The target is a DUF5069 domain-containing protein from Verrucomicrobiota.

Target sequence: MPSVPGLRSAREKVGRLVYFGRMLDKVRLHARGLLPPDFVTNLGYGVPRSLDGRCCTFLGVRYEALVARVLQGGSDEEILAWAHANGTPRSDADCELFNAFMSKRGWRDDGSETLRRRIVEFGLTGKPIDTYFDLFDYDEGRAS

Starting binder sequence: GDEEEAQELIEEAEEIIIELAEAKDSGDEEKMEELMERFEEFKERYEEASERFRENPELTGAANELAFLFEIAARLAR

All structures here were computed rather than measured, as was every verdict on whether a change strengthened, weakened or preserved binding.

## Step 1: Ala21 and Glu65

The binder first received p.Ala21Leu in helix 1 and p.Glu65Pro in helix 3. Ala21 had only grazed the target's Ala68, while Glu65 had rested against target residues Ala31, Arg32 and Gly33, hydrogen-bonding to the Gly33 backbone.

The predicted outcome was a gain of affinity, and this became the baseline. Leu21 reached the target's Arg62 and Ala65, Pro65 kept only Ala31, and the binder's Lys24 no longer sat near the like-charged Arg62. Leucine's extra reach may have helped, though neither substitution was tried alone.

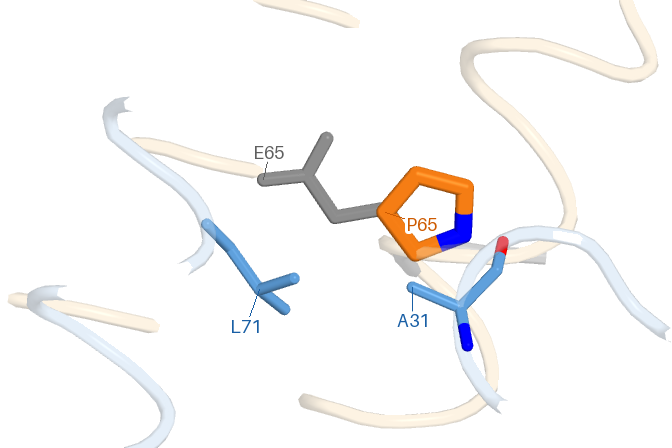
Close-up of p.Glu65Pro near target Ala31 and Leu71, with the old binder overlaid on the new pose, the old side chain gray, the new one orange and target residues blue. Each close-up shows one of several predicted models, with close polar atoms joined by dashes; the text counts only contacts that most of the models share.

## Step 2: Glu71 and Arg75

Next came p.Glu71Phe and p.Arg75Val in helix 3. Both original residues had touched the target's Tyr45, and Glu71 had hydrogen-bonded to it.

After these substitutions, the binder was predicted to bind far more loosely, and they were dropped. No reliable pose emerged. Phenylalanine could not supply that hydrogen bond and valine had less reach, so either may have cost the hold on Tyr45.

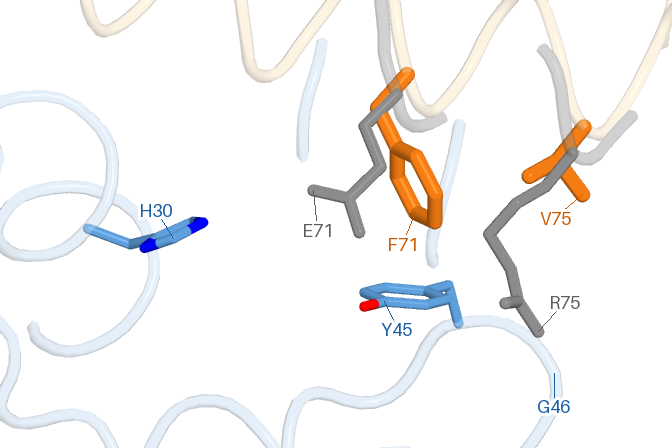
Substitutions p.Glu71Phe and p.Arg75Val beside target His30, Tyr45 and Gly46.

## Step 3: Asn64 and Pro65

This step paired p.Asn64Leu with p.Pro65Lys in helix 3. Asn64 had lain against the target's Arg32 and hydrogen-bonded to its backbone, while Pro65 had touched the target's Ala31.

The modelled complex was much less tight than the baseline, which stayed in place. The binder's position became uncertain, perhaps because it lost a polar contact while gaining a positive charge near Arg32.

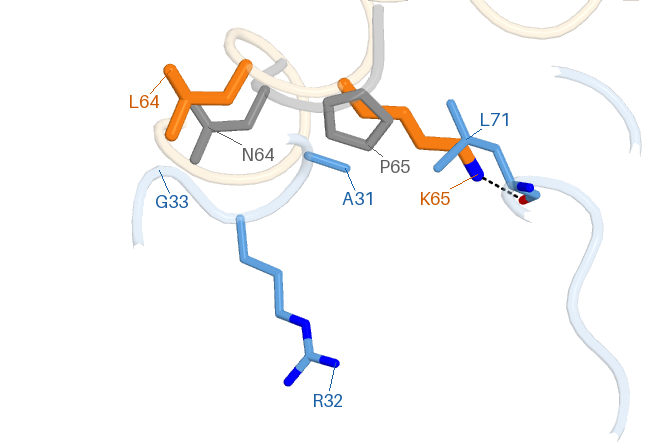
Substitutions p.Asn64Leu and p.Pro65Lys near target Ala31, Arg32 and Gly33.

## Step 4: Ile17

The single substitution p.Ile17Val trimmed one carbon from a helix 1 residue that lay against the target's Glu64 in the baseline.

The variant was expected to associate far less readily and was set aside. It had no dependable placement, and the contacts did not explain why so small a change mattered so much.

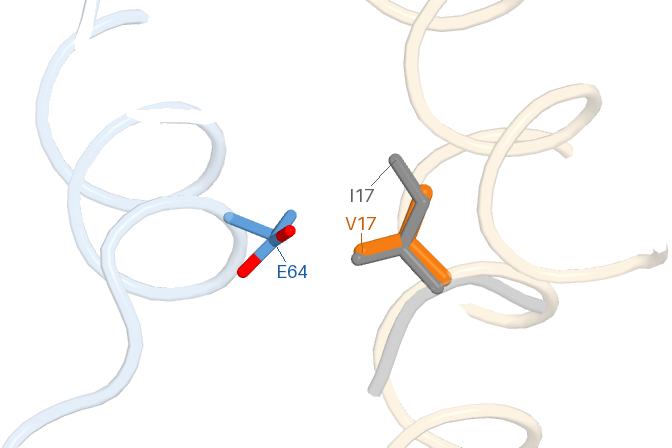
Substitution p.Ile17Val beside target Glu64.

## Step 5: Ile18 and Asn64

Here p.Ile18Phe in helix 1 accompanied p.Asn64Gln. Ile18 had touched the target's Ala65, and Asn64 had held the backbone of the target's Arg32.

With both introduced, the computed complex was much weaker, so neither was kept. No convincing pose was found. The ring may have crowded the target's helix, or the longer amide may have missed its partner.

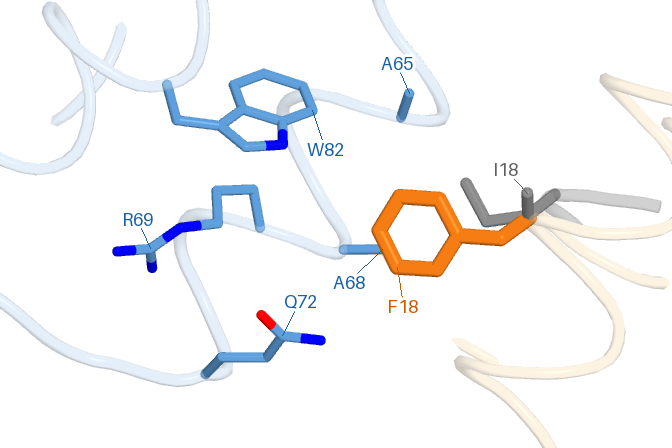
Substitution p.Ile18Phe among target Ala65, Ala68, Arg69, Gln72 and Trp82.

## Step 6: Asn64 and Glu71

Substitutions p.Asn64Pro and p.Glu71Phe replaced the binder residues that hydrogen-bonded to the target's Arg32 backbone and Tyr45, respectively.

The pair was predicted to be strongly affinity-reducing and was discarded. The binding arrangement was unresolved. Two hydrogen-bonding side chains had gone, and a proline directly before Pro65 may also have distorted helix 3.

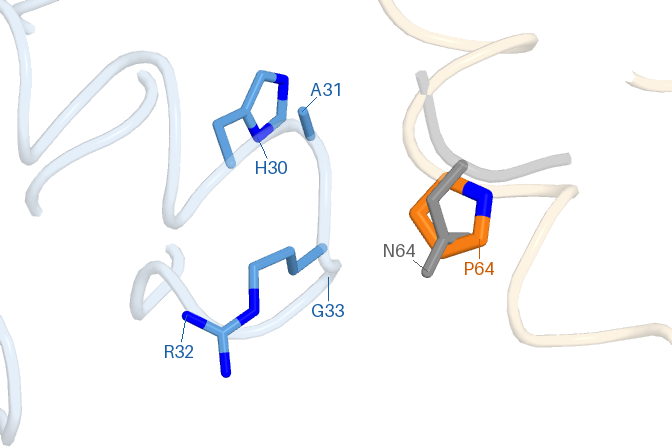
Substitution p.Asn64Pro near target His30, Ala31, Arg32 and Gly33.

## Step 7: Glu14 and Ile17

In helix 1, p.Glu14Lys was combined with p.Ile17Val. Glu14 had just brushed the target's Ala68 and Gln72, and Ile17 had leaned on the target's Glu64.

The prediction was a gain of affinity, and both substitutions entered the baseline. Val17 settled against the target's Ala68 and Leu71, a nonpolar patch suited to a small greasy side chain. Since valine alone had fared badly in step 4, Lys14 evidently made the difference. It had no persistent target contact, so its charge may have acted indirectly on how the binder sat.

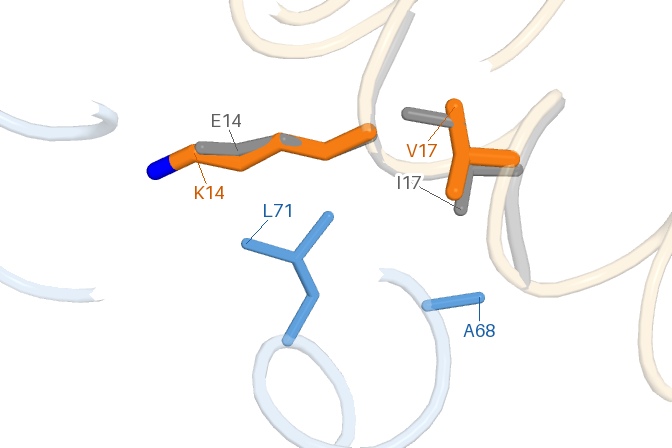
Substitutions p.Ile17Val and p.Glu14Lys with target Ala68 and Leu71, the old binder overlaid on the new pose.

## Step 8: Pro65 and Arg75

Helix 3 then received p.Pro65Gln and p.Arg75Gly. Pro65 had touched the target's Ala31 and Gly33. Arg75 had lain against the target's Tyr45 and Glu64, forming a salt bridge with Glu64 and a backbone hydrogen bond to Arg62.

After this change, the binder was expected to bind tighter, and it became the baseline. Gln65 hydrogen-bonded to the backbone of the target's His30 and Ala31 and touched His30 and Gly33, while Gly75 kept only the bond to Arg62.

Elsewhere, the binder's Lys14 gained a hydrogen bond to the Ala31 backbone, and Asn64 a backbone hydrogen bond to His30. Binder residues Phe68, Leu69 and Ile72 lost touch with target Val27, Leu71 and Tyr45, respectively. The new polar network plausibly outweighed the losses, though the two substitutions were not separated.

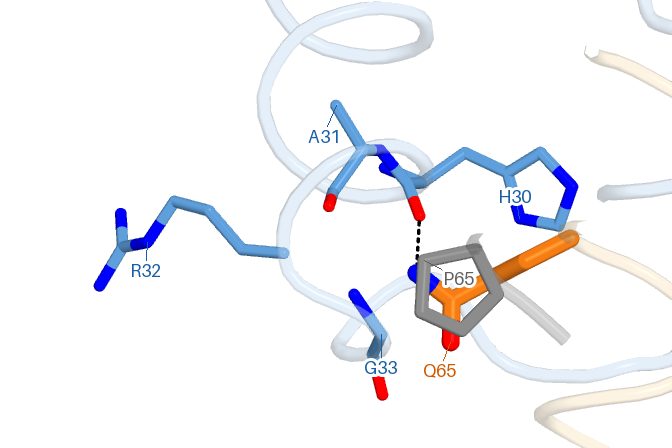
Substitution p.Pro65Gln beside target His30, Ala31, Arg32 and Gly33.

## Step 9: Asn64

This time p.Asn64Leu was tried alone. Asn64 had been making a backbone hydrogen bond to the target's His30.

The modelled complex was about as tight as the baseline, which was retained. Leu64 preserved that bond and added contact with the target's Pro37. A bond made through the backbone probably did not need the asparagine side chain.

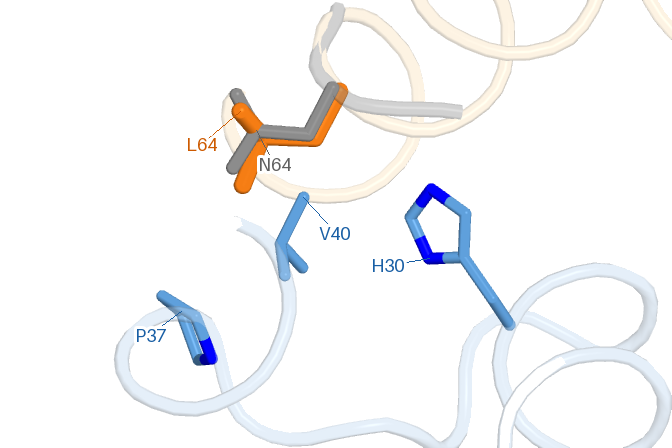
Substitution p.Asn64Leu near target His30, Pro37 and Val40.

## Step 10: Asn64 and Ile72

Now p.Asn64Leu came with p.Ile72Leu, also in helix 3. Asn64 had its backbone bond to the target's His30, and Ile72 had nestled against the target's Tyr63, Glu64 and Val67.

This variant was predicted to associate far less readily and was not adopted. No trustworthy pose remained. Because Leu64 alone had been neutral, Leu72 was the likely cause: leucine matches isoleucine in size but branches farther from the backbone, which may not suit this spot.

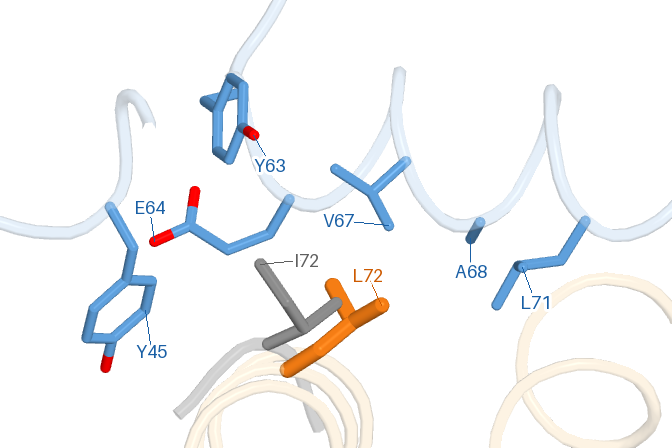
Substitution p.Ile72Leu among target Tyr45, Tyr63, Glu64 and Val67.

## Step 11: Arg78

Substitution p.Arg78Gln neutralized the binder's last side chain, which had sat near the target's similarly positive Arg62.

When it was introduced, the computed complex was essentially no different, and the baseline stood. Gln78 made no lasting target contact. Any repulsion at this presumably mobile chain end had probably been mild.

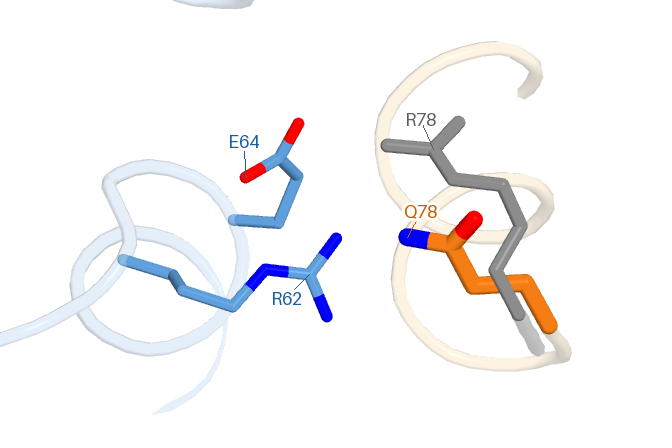
Substitution p.Arg78Gln near target Arg62 and Glu64.

## Step 12: Lys14 and Val17

This step combined p.Lys14Gly and p.Val17Ile. Lys14 had touched the target's Ala31 and hydrogen-bonded to its backbone, while Val17 had covered the target's Ala68 and Leu71.

The pair was predicted to reduce affinity sharply and was left behind. The binder could not be placed with confidence. Glycine removed the side chain that reached Ala31 and may have loosened helix 1, although the bulkier isoleucine could also have contributed.

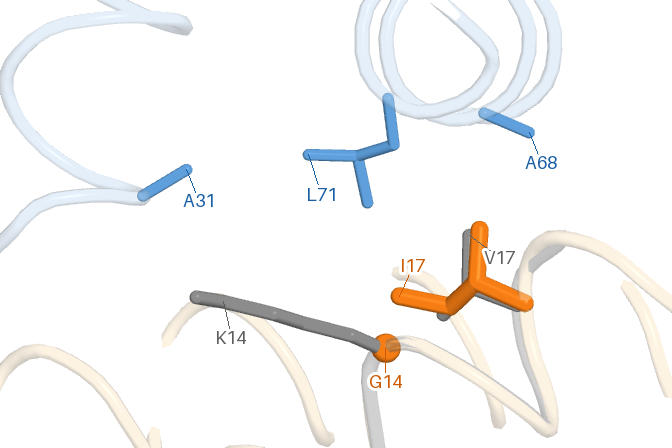
Substitutions p.Val17Ile and p.Lys14Gly with target Ala31, Ala68 and Leu71, the variant overlaid on the earlier pose.

## Step 13: Lys14 and Phe68

Next were p.Lys14Arg and, in helix 3, p.Phe68Leu. Lys14 had held the target's Ala31, and Phe68 had filled a pocket lined by the target's His30, Leu43, Tyr45, Tyr63 and Val67.

The predicted outcome was a large loss of affinity, leaving the baseline unchanged. The pose shifted: Arg14 met the target's Gln72, and Leu68 lay against its Ala31, Val67 and Leu71. The binder's Val17 lost target Ala68 and Leu71, Ile18 traded Leu71 for Ala65, and Leu21 picked up Arg62 and Glu64. Leucine may have been too small to anchor the pocket, though Arg14 could share responsibility.

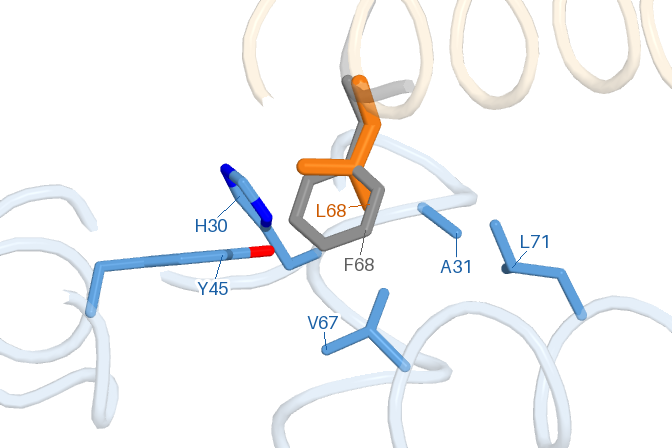
Substitution p.Phe68Leu near target His30, Ala31, Tyr45, Val67 and Leu71, the old binder overlaid on the new pose.

## Step 14: Ile18 and Phe68

Substitutions p.Ile18Gln and p.Phe68Val altered both contacting helices. Ile18 had rested on the target's Leu71 and Gln72, and Phe68 had occupied the pocket by its Tyr45 and Tyr63.

Afterwards, the binder was expected to bind much more loosely, and neither substitution was kept. No credible pose was obtained. Valine probably underfilled the pocket, while polar glutamine may have been a poor partner for Leu71.

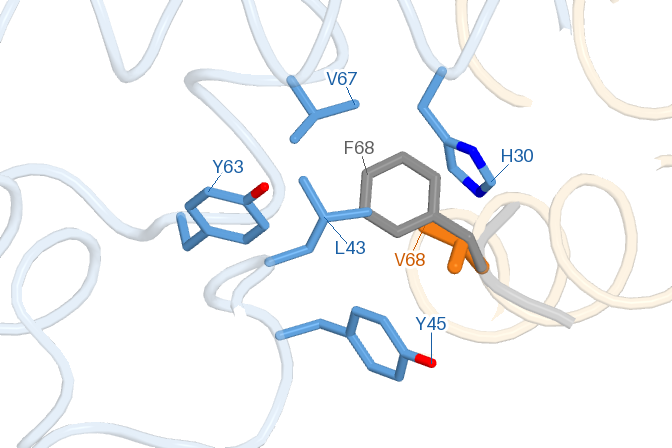
Substitution p.Phe68Val among target His30, Leu43, Tyr45, Tyr63 and Val67, the variant overlaid on the earlier pose.

## Step 15: Ile18 and Phe68 again

The same binder positions received p.Ile18Leu and p.Phe68Ser, replacing the isoleucine on the target's Leu71 and Gln72 and the ring in its pocket.

The modelled complex was far less tight than the baseline, which again stayed. The pose was indeterminate. Small, polar serine seemed ill suited to the largely hydrophobic pocket, although every replacement of Phe68 had come with a second substitution.

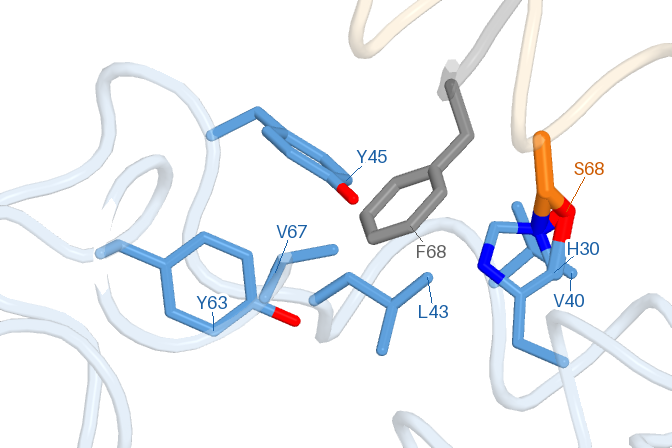
Substitution p.Phe68Ser among target His30, Val40, Leu43, Tyr45, Tyr63 and Val67.

## Step 16: Asp25

Substitution p.Asp25Glu lengthened a helix 1 side chain that had only skimmed the target's Trp82 and Asn86.

The variant was predicted to associate more readily and became the baseline. Glu25 formed a hydrogen bond to Trp82. The added methylene probably brought the same negative charge within reach of the indole NH.

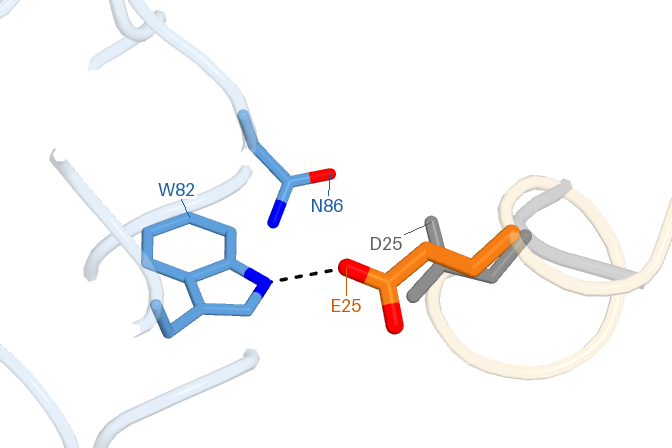
Substitution p.Asp25Glu beside target Trp82 and Asn86.

## Step 17: Glu22 and Gly61

Here p.Glu22Leu in helix 1 joined p.Gly61Met in helix 3. Glu22 had made glancing contact with the target's Gln72, and Gly61 had no consistent partner.

With both introduced, the computed complex was about the same, so the baseline was kept. Leu22 still only grazed Gln72, while Met61 reached the target's Leu34, Leu35 and Pro37. These peripheral contacts apparently added little, or were offset by Leu22.

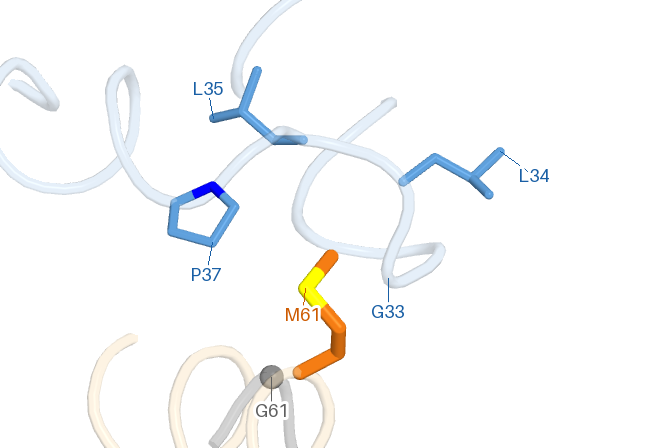
Substitution p.Gly61Met near target Gly33, Leu34, Leu35 and Pro37.

## What the target wants

The best design came from step 16, carrying p.Glu14Lys, p.Ile17Val, p.Ala21Leu, p.Asp25Glu, p.Glu65Gln and p.Arg75Gly. It was predicted to bind far better than the starting binder, with a confidently modelled interface.

Final binder sequence: GDEEEAQELIEEAKEIVIELLEAKESGDEEKMEELMERFEEFKERYEEASERFRENPELTGAANQLAFLFEIAAGLAR

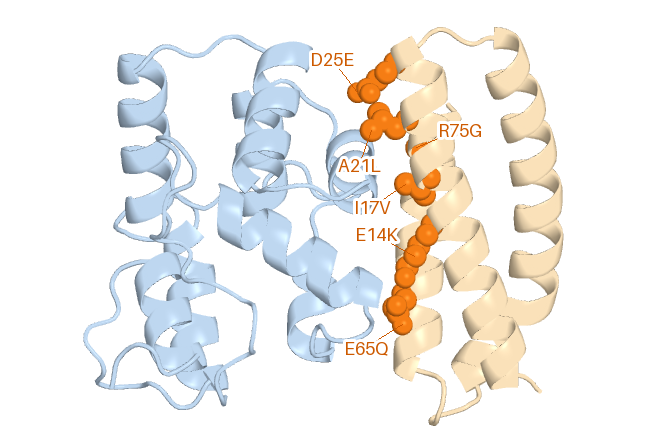
The whole final complex, with the target pale blue, the binder pale orange and side chains that differ from the start as orange spheres.

The predictions favored a hydrophobic center on two binder helices. On helix 3, that meant an aromatic Phe68 in the pocket formed by the target's His30, Leu43, Tyr45, Tyr63 and Val67, with beta-branched Ile72 beside it. On helix 1, aliphatic Val17, Ile18 and Leu21 covered the target's surface from Ala65 to Gln72, with Leu21 also reaching Trp82.

Around that center, they favored polar side chains long enough to find a partner: the binder's Lys14 and Gln65 for the target's backbone at His30 and Ala31, and Glu25 for its Trp82. Binder positions 64 and 75 hydrogen-bonded through the backbone, while extra hydrophobic contact at 61 or 64 and charge removal at 78 brought no clear gain.

The predictions disfavored variants that shrank the binder's Phe68, reshaped Ile72, replaced Ile18 or Lys14, or put phenylalanine at 71, though most of that evidence came from paired substitutions. Context mattered too: Val17 was favored only when Lys14 accompanied it.